Tuning a nanobody against a Corynebacterium Fe2OG dioxygenase domain-containing protein

The target: MLFDDLPRPAVRVTDGVAHLPGWLPPPRQRDLVERAREIARLVAGTPVAMHRPTVGSGQMSVWMMTLGRFWRTRPYGYVAEVDGTAVPPIPGPWQELAQAAVRAAADVDETLRPWAENFRAEVALVNYYPPGARMGMHVDADEASAAPVVSLSVGDEALFRIGGTQHRNRPWDDIALLSGDLVVFGGPKRRAYHGVPAVRAGTLPDGCGLHEGRLNVTLRQLAD

The starting nanobody: EVQLVESGGGLVQAGDSLRLSCTASGRTFSKYAMAWFRQAPGKEREFVSVIRWSSGSTDYADSVRGRFSISADSAKNTVYLQMNSLKPEDTAVYYCAVNKDADRDIGPNIFLIDHWGQGTQVTVSS

Co-folded model of the target and the binder:
Amino acid sequence: MLFDDLPRPAVRVTDGVAHLPGWLPPPRQRDLVERAREIARLVAGTPVAMHRPTVGSGQMSVWMMTLGRFWRTRPYGYVAEVDGTAVPPIPGPWQELAQAAVRAAADVDETLRPWAENFRAEVALVNYYPPGARMGMHVDADEASAAPVVSLSVGDEALFRIGGTQHRNRPWDDIALLSGDLVVFGGPKRRAYHGVPAVRAGTLPDGCGLHEGRLNVTLRQLAD
Amino acid sequence: EVQLVESGGGLVQAGDSLRLSCTASGRTFSKYAMAWFRQAPGKEREFVSVIRWSSGSTDYADSVRGRFSISADSAKNTVYLQMNSLKPEDTAVYYCAVNKDADRDIGPNIFLIDHWGQGTQVTVSS
Repeated sequence: MLFDDLPRPAVRVTDGVAHLPGWLPPPRQRDLVERAREIARLVAGTPVAMHRPTVGSGQMSVWMMTLGRFWRTRPYGYVAEVDGTAVPPIPGPWQELAQAAVRAAADVDETLRPWAENFRAEVALVNYYPPGARMGMHVDADEASAAPVVSLSVGDEALFRIGGTQHRNRPWDDIALLSGDLVVFGGPKRRAYHGVPAVRAGTLPDGCGLHEGRLNVTLRQLAD
Repeated sequence: EVQLVESGGGLVQAGDSLRLSCTASGRTFSKYAMAWFRQAPGKEREFVSVIRWSSGSTDYADSVRGRFSISADSAKNTVYLQMNSLKPEDTAVYYCAVNKDADRDIGPNIFLIDHWGQGTQVTVSS
């Protein structure tokens, strides 16, 4: 048996964080990218368009759009449309991927088992990182559900950083995410601070569907 | 498959002009936009200019507006970037790019770029 090119093993990085390297094979990576581009083109120029959020006096380097539901803060609630424009639905194949991802992660980390048979993606966040982009430490707190977050990566290698629930500082677990990698975090880490401090430009594999940068799709449940 | 070939880069002095070309090989582009981006060493790739095949409408980054002009020859599937009053800050690799469905919100959203060219170097000395 030749082991030199074996996939990196699935691992419980820490309680509540499962990393499944190469979980999404290249054809499925290409499908994810193409579907994301189709949706991004469809909504371009609308209130739900993919955009770079403004923080203070600058723009974030990541392009973001939301599928499924949109959470407004005035008034509070989840909506299917914004200013007359429908929020695009989560594609059926992405729902299947999310459910399969939680089942696979539950085999690696027992804190994820309560969701293995009943996870339901209700929001997808599509994040495009151009070369050199990053995302600061934050908490995914907008969902009432305690269900895990499913995170799919395509493209350039990214450093994924996850810490504790109390603050954004050390200690951290750092995970190298390659194209096709799955991370699922939940349980004691569901409300942990996390981010992407670095993306290694030009490391993406041929055939992933991108010519540069990184696409990340997170799939989340809103309510139990 | 679309192939994009840029040409026309080179070394020039500040105040000079230079004209870049980008030829797209392949199929009908009636709904495509063609764009120029540039990347200086250590910097993010940034939008320069765009033209839509169907309407001929154009847009420019603020840093080049009034100095650069984009045009197209649809018969040759070629776009041109005329760069006048060049500055050392214009030094970069210039990339041609295609957005298949760019009639909406044209501009800097690089996730929508379907294909990139290999790039052509422009160096502006003081």

The site combines a target helix carrying Ala36, Arg37, Ala40 and Arg41 with neighboring strands and loops. The nanobody reaches it mainly through its CDR3 loop, where all the swaps below fall. Residues are numbered sequentially along each chain, not by an antibody scheme. Every structure and binding effect here is computed rather than measured.

1. Problem: Binder Asp101 rests against target Arg41, and binder Asn109 against target Trp63. What happens to binding in the D101V/N109S variant? Solution: It is predicted to drop, so the starting design remains the incumbent, the best so far. No reliable pose emerges. Losing a negative charge near arginine or shortening the side chain beside tryptophan could be responsible.

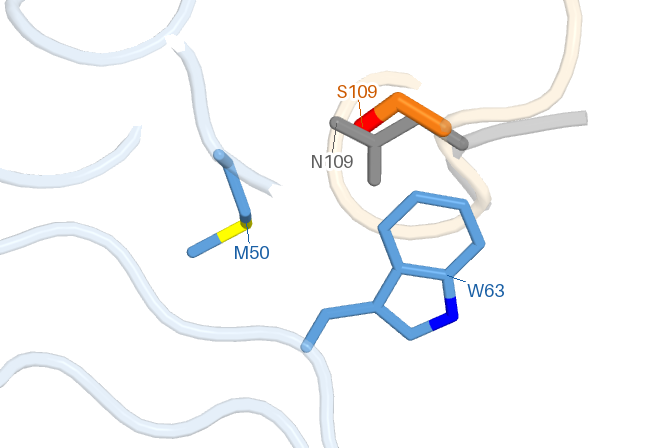
N109S near target Met50 and Trp63, with the old side chain gray, the new one orange and target residues blue. The close-ups each come from a single predicted structure, whose polar contacts are dashed; some don't hold up in repeat predictions, and the text doesn't count them.

2. Problem: Binder Phe111 nestles among target Ala36, Arg37, Ala40, Met50, Tyr128, Leu210 and Leu215, while binder His115 grazes target His211. Pick the word for F111Y/H115Y binding: stronger or weaker? Solution: Much weaker, by prediction, with no dependable pose. The largely nonpolar pocket may resist tyrosine's hydroxyl, though H115Y could contribute.

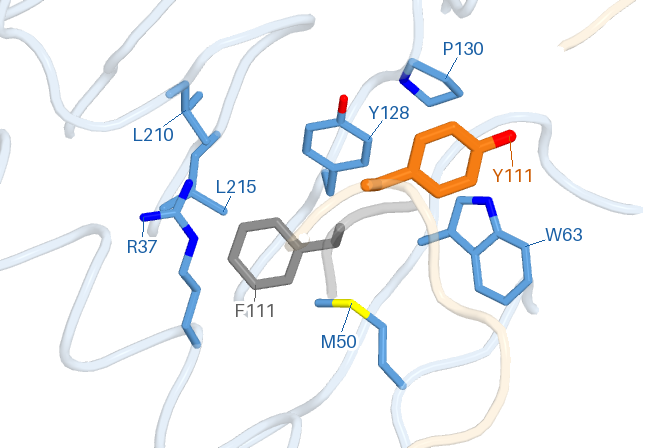
F111Y among target residues including Arg37, Met50, Trp63 and Tyr128.

3. Problem: D101Y/F111I changes the binder's aspartate beside target Arg41 and its pocket phenylalanine. Should we worry about binding? Solution: Yes, it is predicted to worsen sharply, and the variant cannot be placed with confidence. Isoleucine is hydrophobic too, so the pocket may also care about shape, although the other swap clouds that inference.

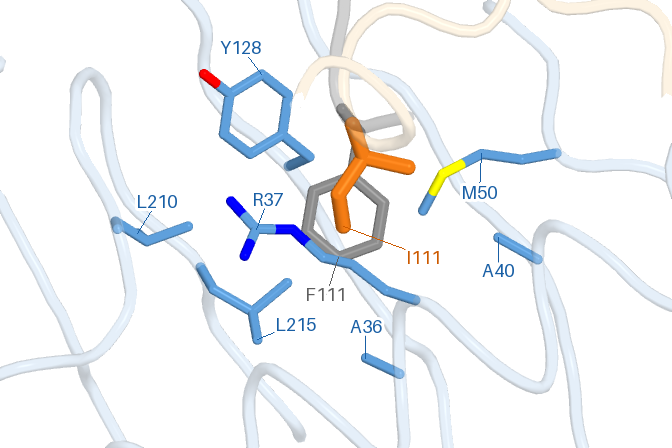
F111I among target residues including Ala40, Met50, Tyr128 and Leu215.

4. Problem: Binder Ala102 has no lasting target contact, and binder Asp105 lies against target Ala44. Could A102D/D105E boost affinity? Solution: Yes, predicted binding improves, and this becomes the incumbent. Neither new residue holds a steady contact, but the binder's framework Glu44 gains a salt bridge to target Arg52. The pose may have shifted; contacts at the swapped positions do not explain the gain.

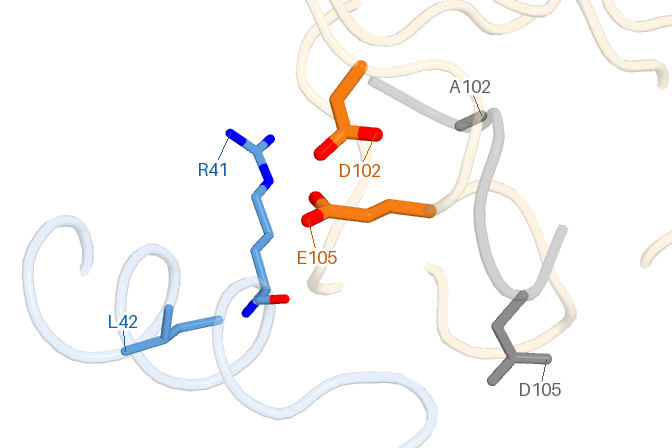
A102D/D105E near target Arg41 and Leu42, with the old binder laid onto the new pose.

5. Problem: Binder Glu105 has no stable partner on the target, whereas binder Leu112 covers target Ala40 and Arg41 and makes a backbone hydrogen bond to the latter. Is E105A/L112G worse at binding than the incumbent? Solution: Yes, far worse as modelled, with no trustworthy pose. Glycine removes leucine's nonpolar surface and loosens the backbone, making it the likelier culprit.

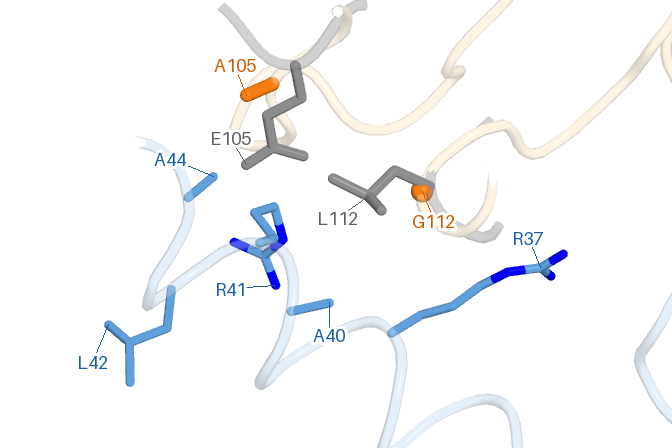
E105A/L112G near target residues including Ala40, Arg41 and Ala44.

6. Problem: Binder Ile113 brushes target Arg37, Arg41 and His211. Binder Asp114 forms a salt bridge with that Arg41 and a backbone hydrogen bond with that His211. What happens to binding with I113T/D114G? Solution: It is expected to fall steeply. No convincing pose remains, plausibly because glycine cannot supply the salt bridge.

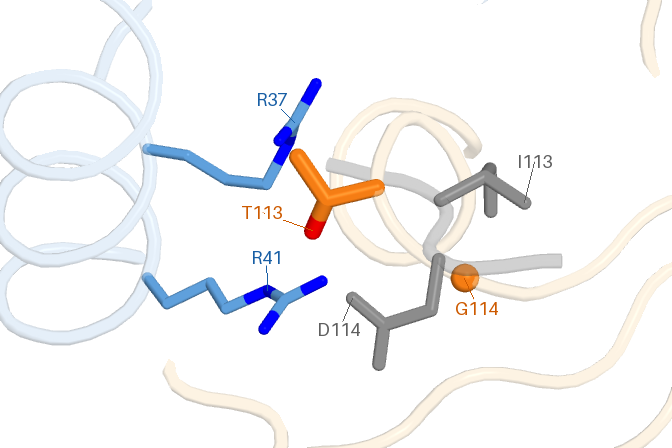
I113T/D114G near target Arg37 and Arg41, with the variant laid onto the earlier pose.

7. Problem: Binder Ile110 leans on target Tyr128 and Glu212, and binder Asp114 pairs with target Arg41. Is I110K/D114Y binding stronger or weaker? Solution: Far weaker, as computed, and the pose is uncertain. Lysine could in principle pair with the target's glutamate, but it is long and costly to bury, while tyrosine gives up aspartate's charge.

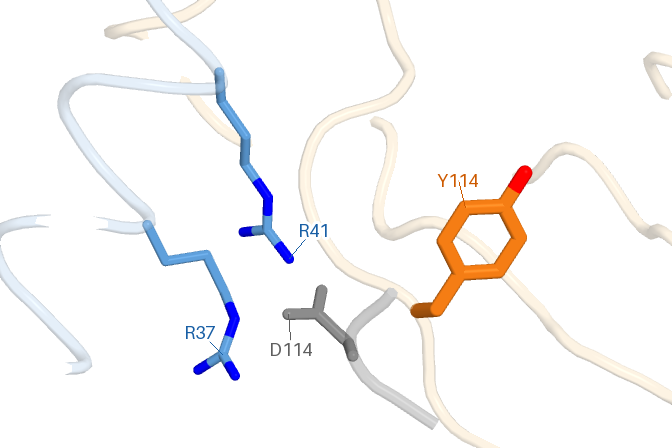
D114Y near target Arg37 and Arg41, with the variant overlaid on the earlier pose.

8. Problem: F111M/I113L replaces the binder's pocket ring and the isoleucine skimming target Arg37, Arg41 and His211. Might this wreck binding? Solution: Yes, a large loss is predicted, with no reliable pose. Both swaps stay hydrophobic, which suggests that shape matters: flexible methionine may be a poor substitute for a rigid, flat ring.

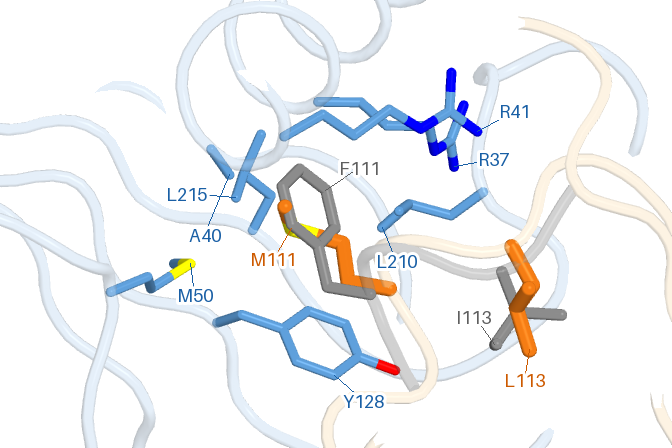
F111M/I113L among target residues including Arg37, Arg41, Met50 and Tyr128.

9. Problem: Binder Asn109 meets target Trp63, and binder Phe111 fills the pocket. Could N109T/F111G boost affinity? Solution: No, modelled binding drops heavily, and no clear pose forms. Glycine presumably leaves the pocket empty, though threonine's share of the damage is unknown.

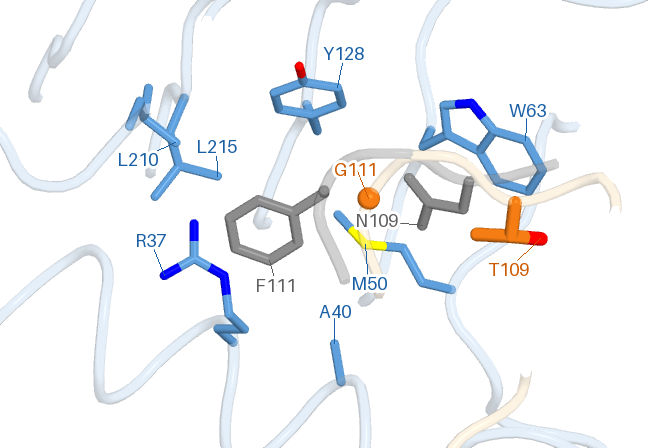
N109T/F111G near target Met50, Trp63 and Tyr128, with the variant laid onto the earlier pose.

10. Problem: Binder Asn99 and Ile113 both lightly touch target Arg41, and the isoleucine also reaches target Arg37 and His211. Does N99L/I113E bind worse than the incumbent? Solution: Yes, far worse by prediction, without a dependable pose. Such faint contacts do not explain so large a loss, but adding an acid near arginines is evidently no guarantee of improvement.

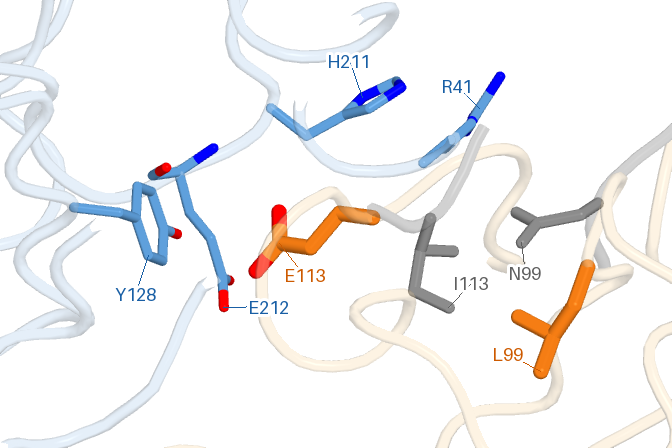
N99L/I113E near target Arg41, His211 and Glu212, with the variant overlaid on the earlier pose.

11. Problem: Binder Glu105 lacks a steady target contact, and binder Ile110 sits against target Tyr128 and Glu212. What happens to binding with E105G/I110T? Solution: It is predicted to rise, giving a new incumbent. Binder Thr110 hydrogen-bonds to target Tyr128, and binder Gly105 grazes target Ala44, while the salt bridge to target Arg52 disappears. Threonine keeps isoleucine's branching and adds a hydroxyl, which may suit the tyrosine; glycine may also relax the loop.

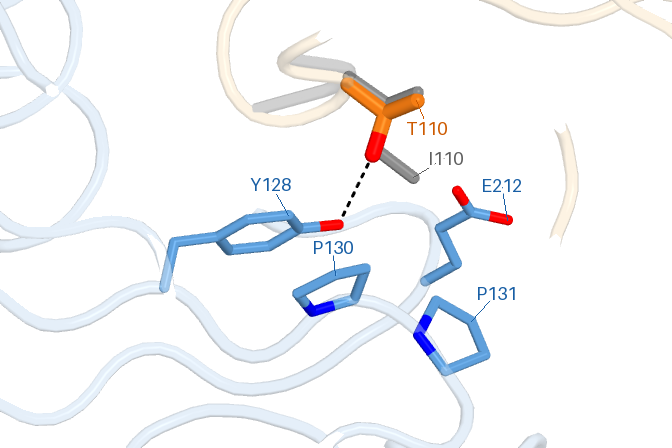
I110T near target Tyr128, Pro130, Pro131 and Glu212.

12. Problem: Binder Asp102 now contacts target Arg41, and binder Arg104 lies along target Leu42. Which word fits D102K/R104F binding: stronger or weaker? Solution: Weaker, as computed. Neither new side chain keeps a steady contact, although binder Asp101 settles against target Arg41. That arginine may repel lysine, or the binder may miss its own arginine's reach.

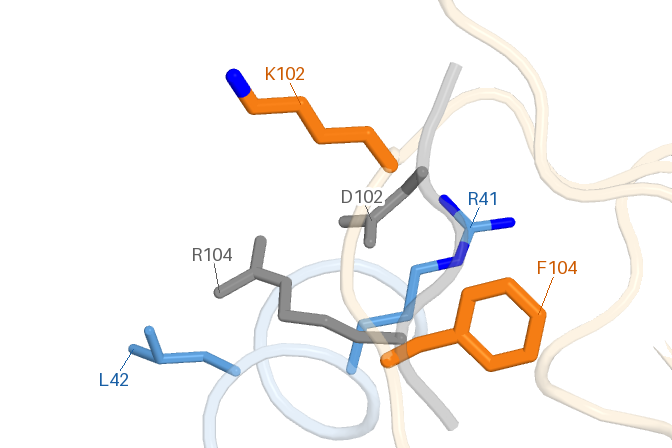
D102K/R104F near target Arg41 and Leu42.

13. Problem: D102Q/I113F replaces the binder's aspartate against target Arg41 and its isoleucine brushing target Arg37, Arg41 and His211. Should we worry about binding? Solution: No, it is predicted to strengthen, and the variant takes over as incumbent. Binder Gln102 has no lasting contact, and binder Phe113 only skims the two arginines. Binder Arg104 gains contact with target Arg41, while binder Asp114 loses its backbone hydrogen bond to target His211. The loop may have resettled, but the contacts offer no clear explanation.

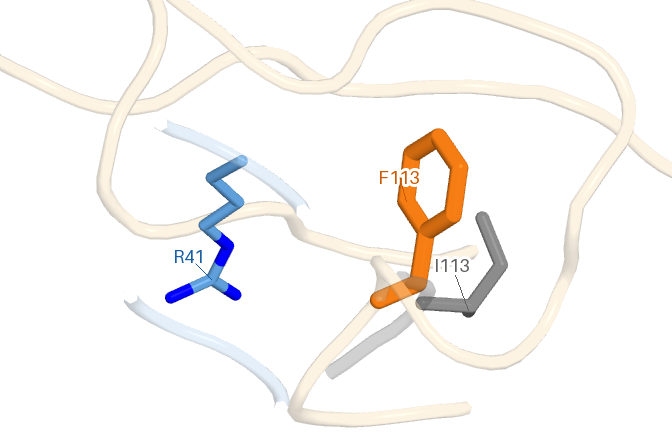
I113F beside target Arg41.

14. Problem: Binder Arg104 lies against target Arg41 and Leu42. Binder Leu112 rests on target Ala40 and makes a backbone hydrogen bond to target Arg41. Could R104E/L112I boost affinity? Solution: No, predicted binding falls sharply, with no trustworthy pose. Glutamate is shorter than arginine, and isoleucine branches closer to the backbone than leucine; either could spoil the fit against the helix.

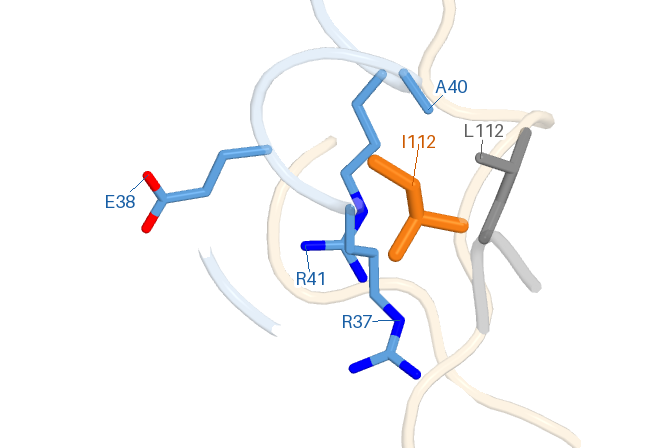
L112I near target Arg37, Glu38, Ala40 and Arg41, with the variant laid onto the earlier pose.

The best design overall is variant 13, which carries A102Q/D105G/I110T/I113F relative to the start. Its predicted binding is far better than the starting design's, and its modelled interface is moderately confident.

Its sequence: EVQLVESGGGLVQAGDSLRLSCTASGRTFSKYAMAWFRQAPGKEREFVSVIRWSSGSTDYADSVRGRFSISADSAKNTVYLQMNSLKPEDTAVYYCAVNKDQDRGIGPNTFLFDHWGQGTQVTVSS

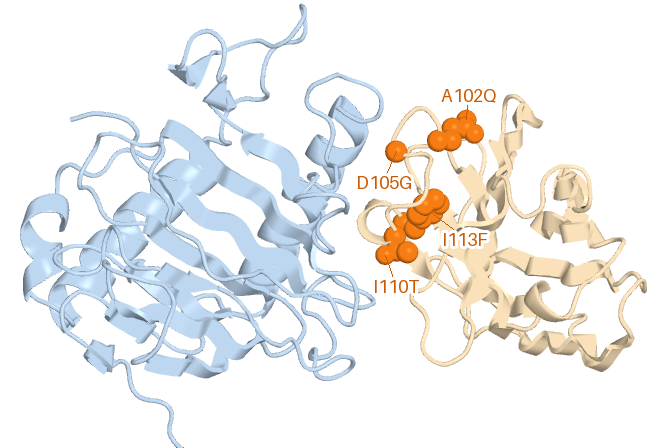
The final complex, with the target pale blue, the binder pale orange and side chains that differ from the start as orange spheres.

What does this target want? The predictions favor phenylalanine at binder position 111, in the pocket lined by target Met50, Tyr128, Leu210 and Leu215. Around it, they favor binder Leu112 against target Ala40, an acidic Asp114 paired with target Arg41, and a small, hydrogen-bonding Thr110 beside target Tyr128. Binder Asn99 and Arg104 also engage target Arg41, while binder Pro108 and Asn109 cover target Trp63. In the final model, the binder's framework adds salt bridges from Glu44 to target Arg52 and from Arg45 to target Glu212, and sets Trp116 against target His211.

The predictions leave room for change at the lightly engaged binder positions 102, 105 and 113, where the best design has glutamine, glycine and phenylalanine. They argue against replacing binder Phe111, Leu112 or Asp114: every variant that does so fares far worse, even with similar side chains at 111 or 112. Because all swaps come in pairs, each single-position preference remains an inference.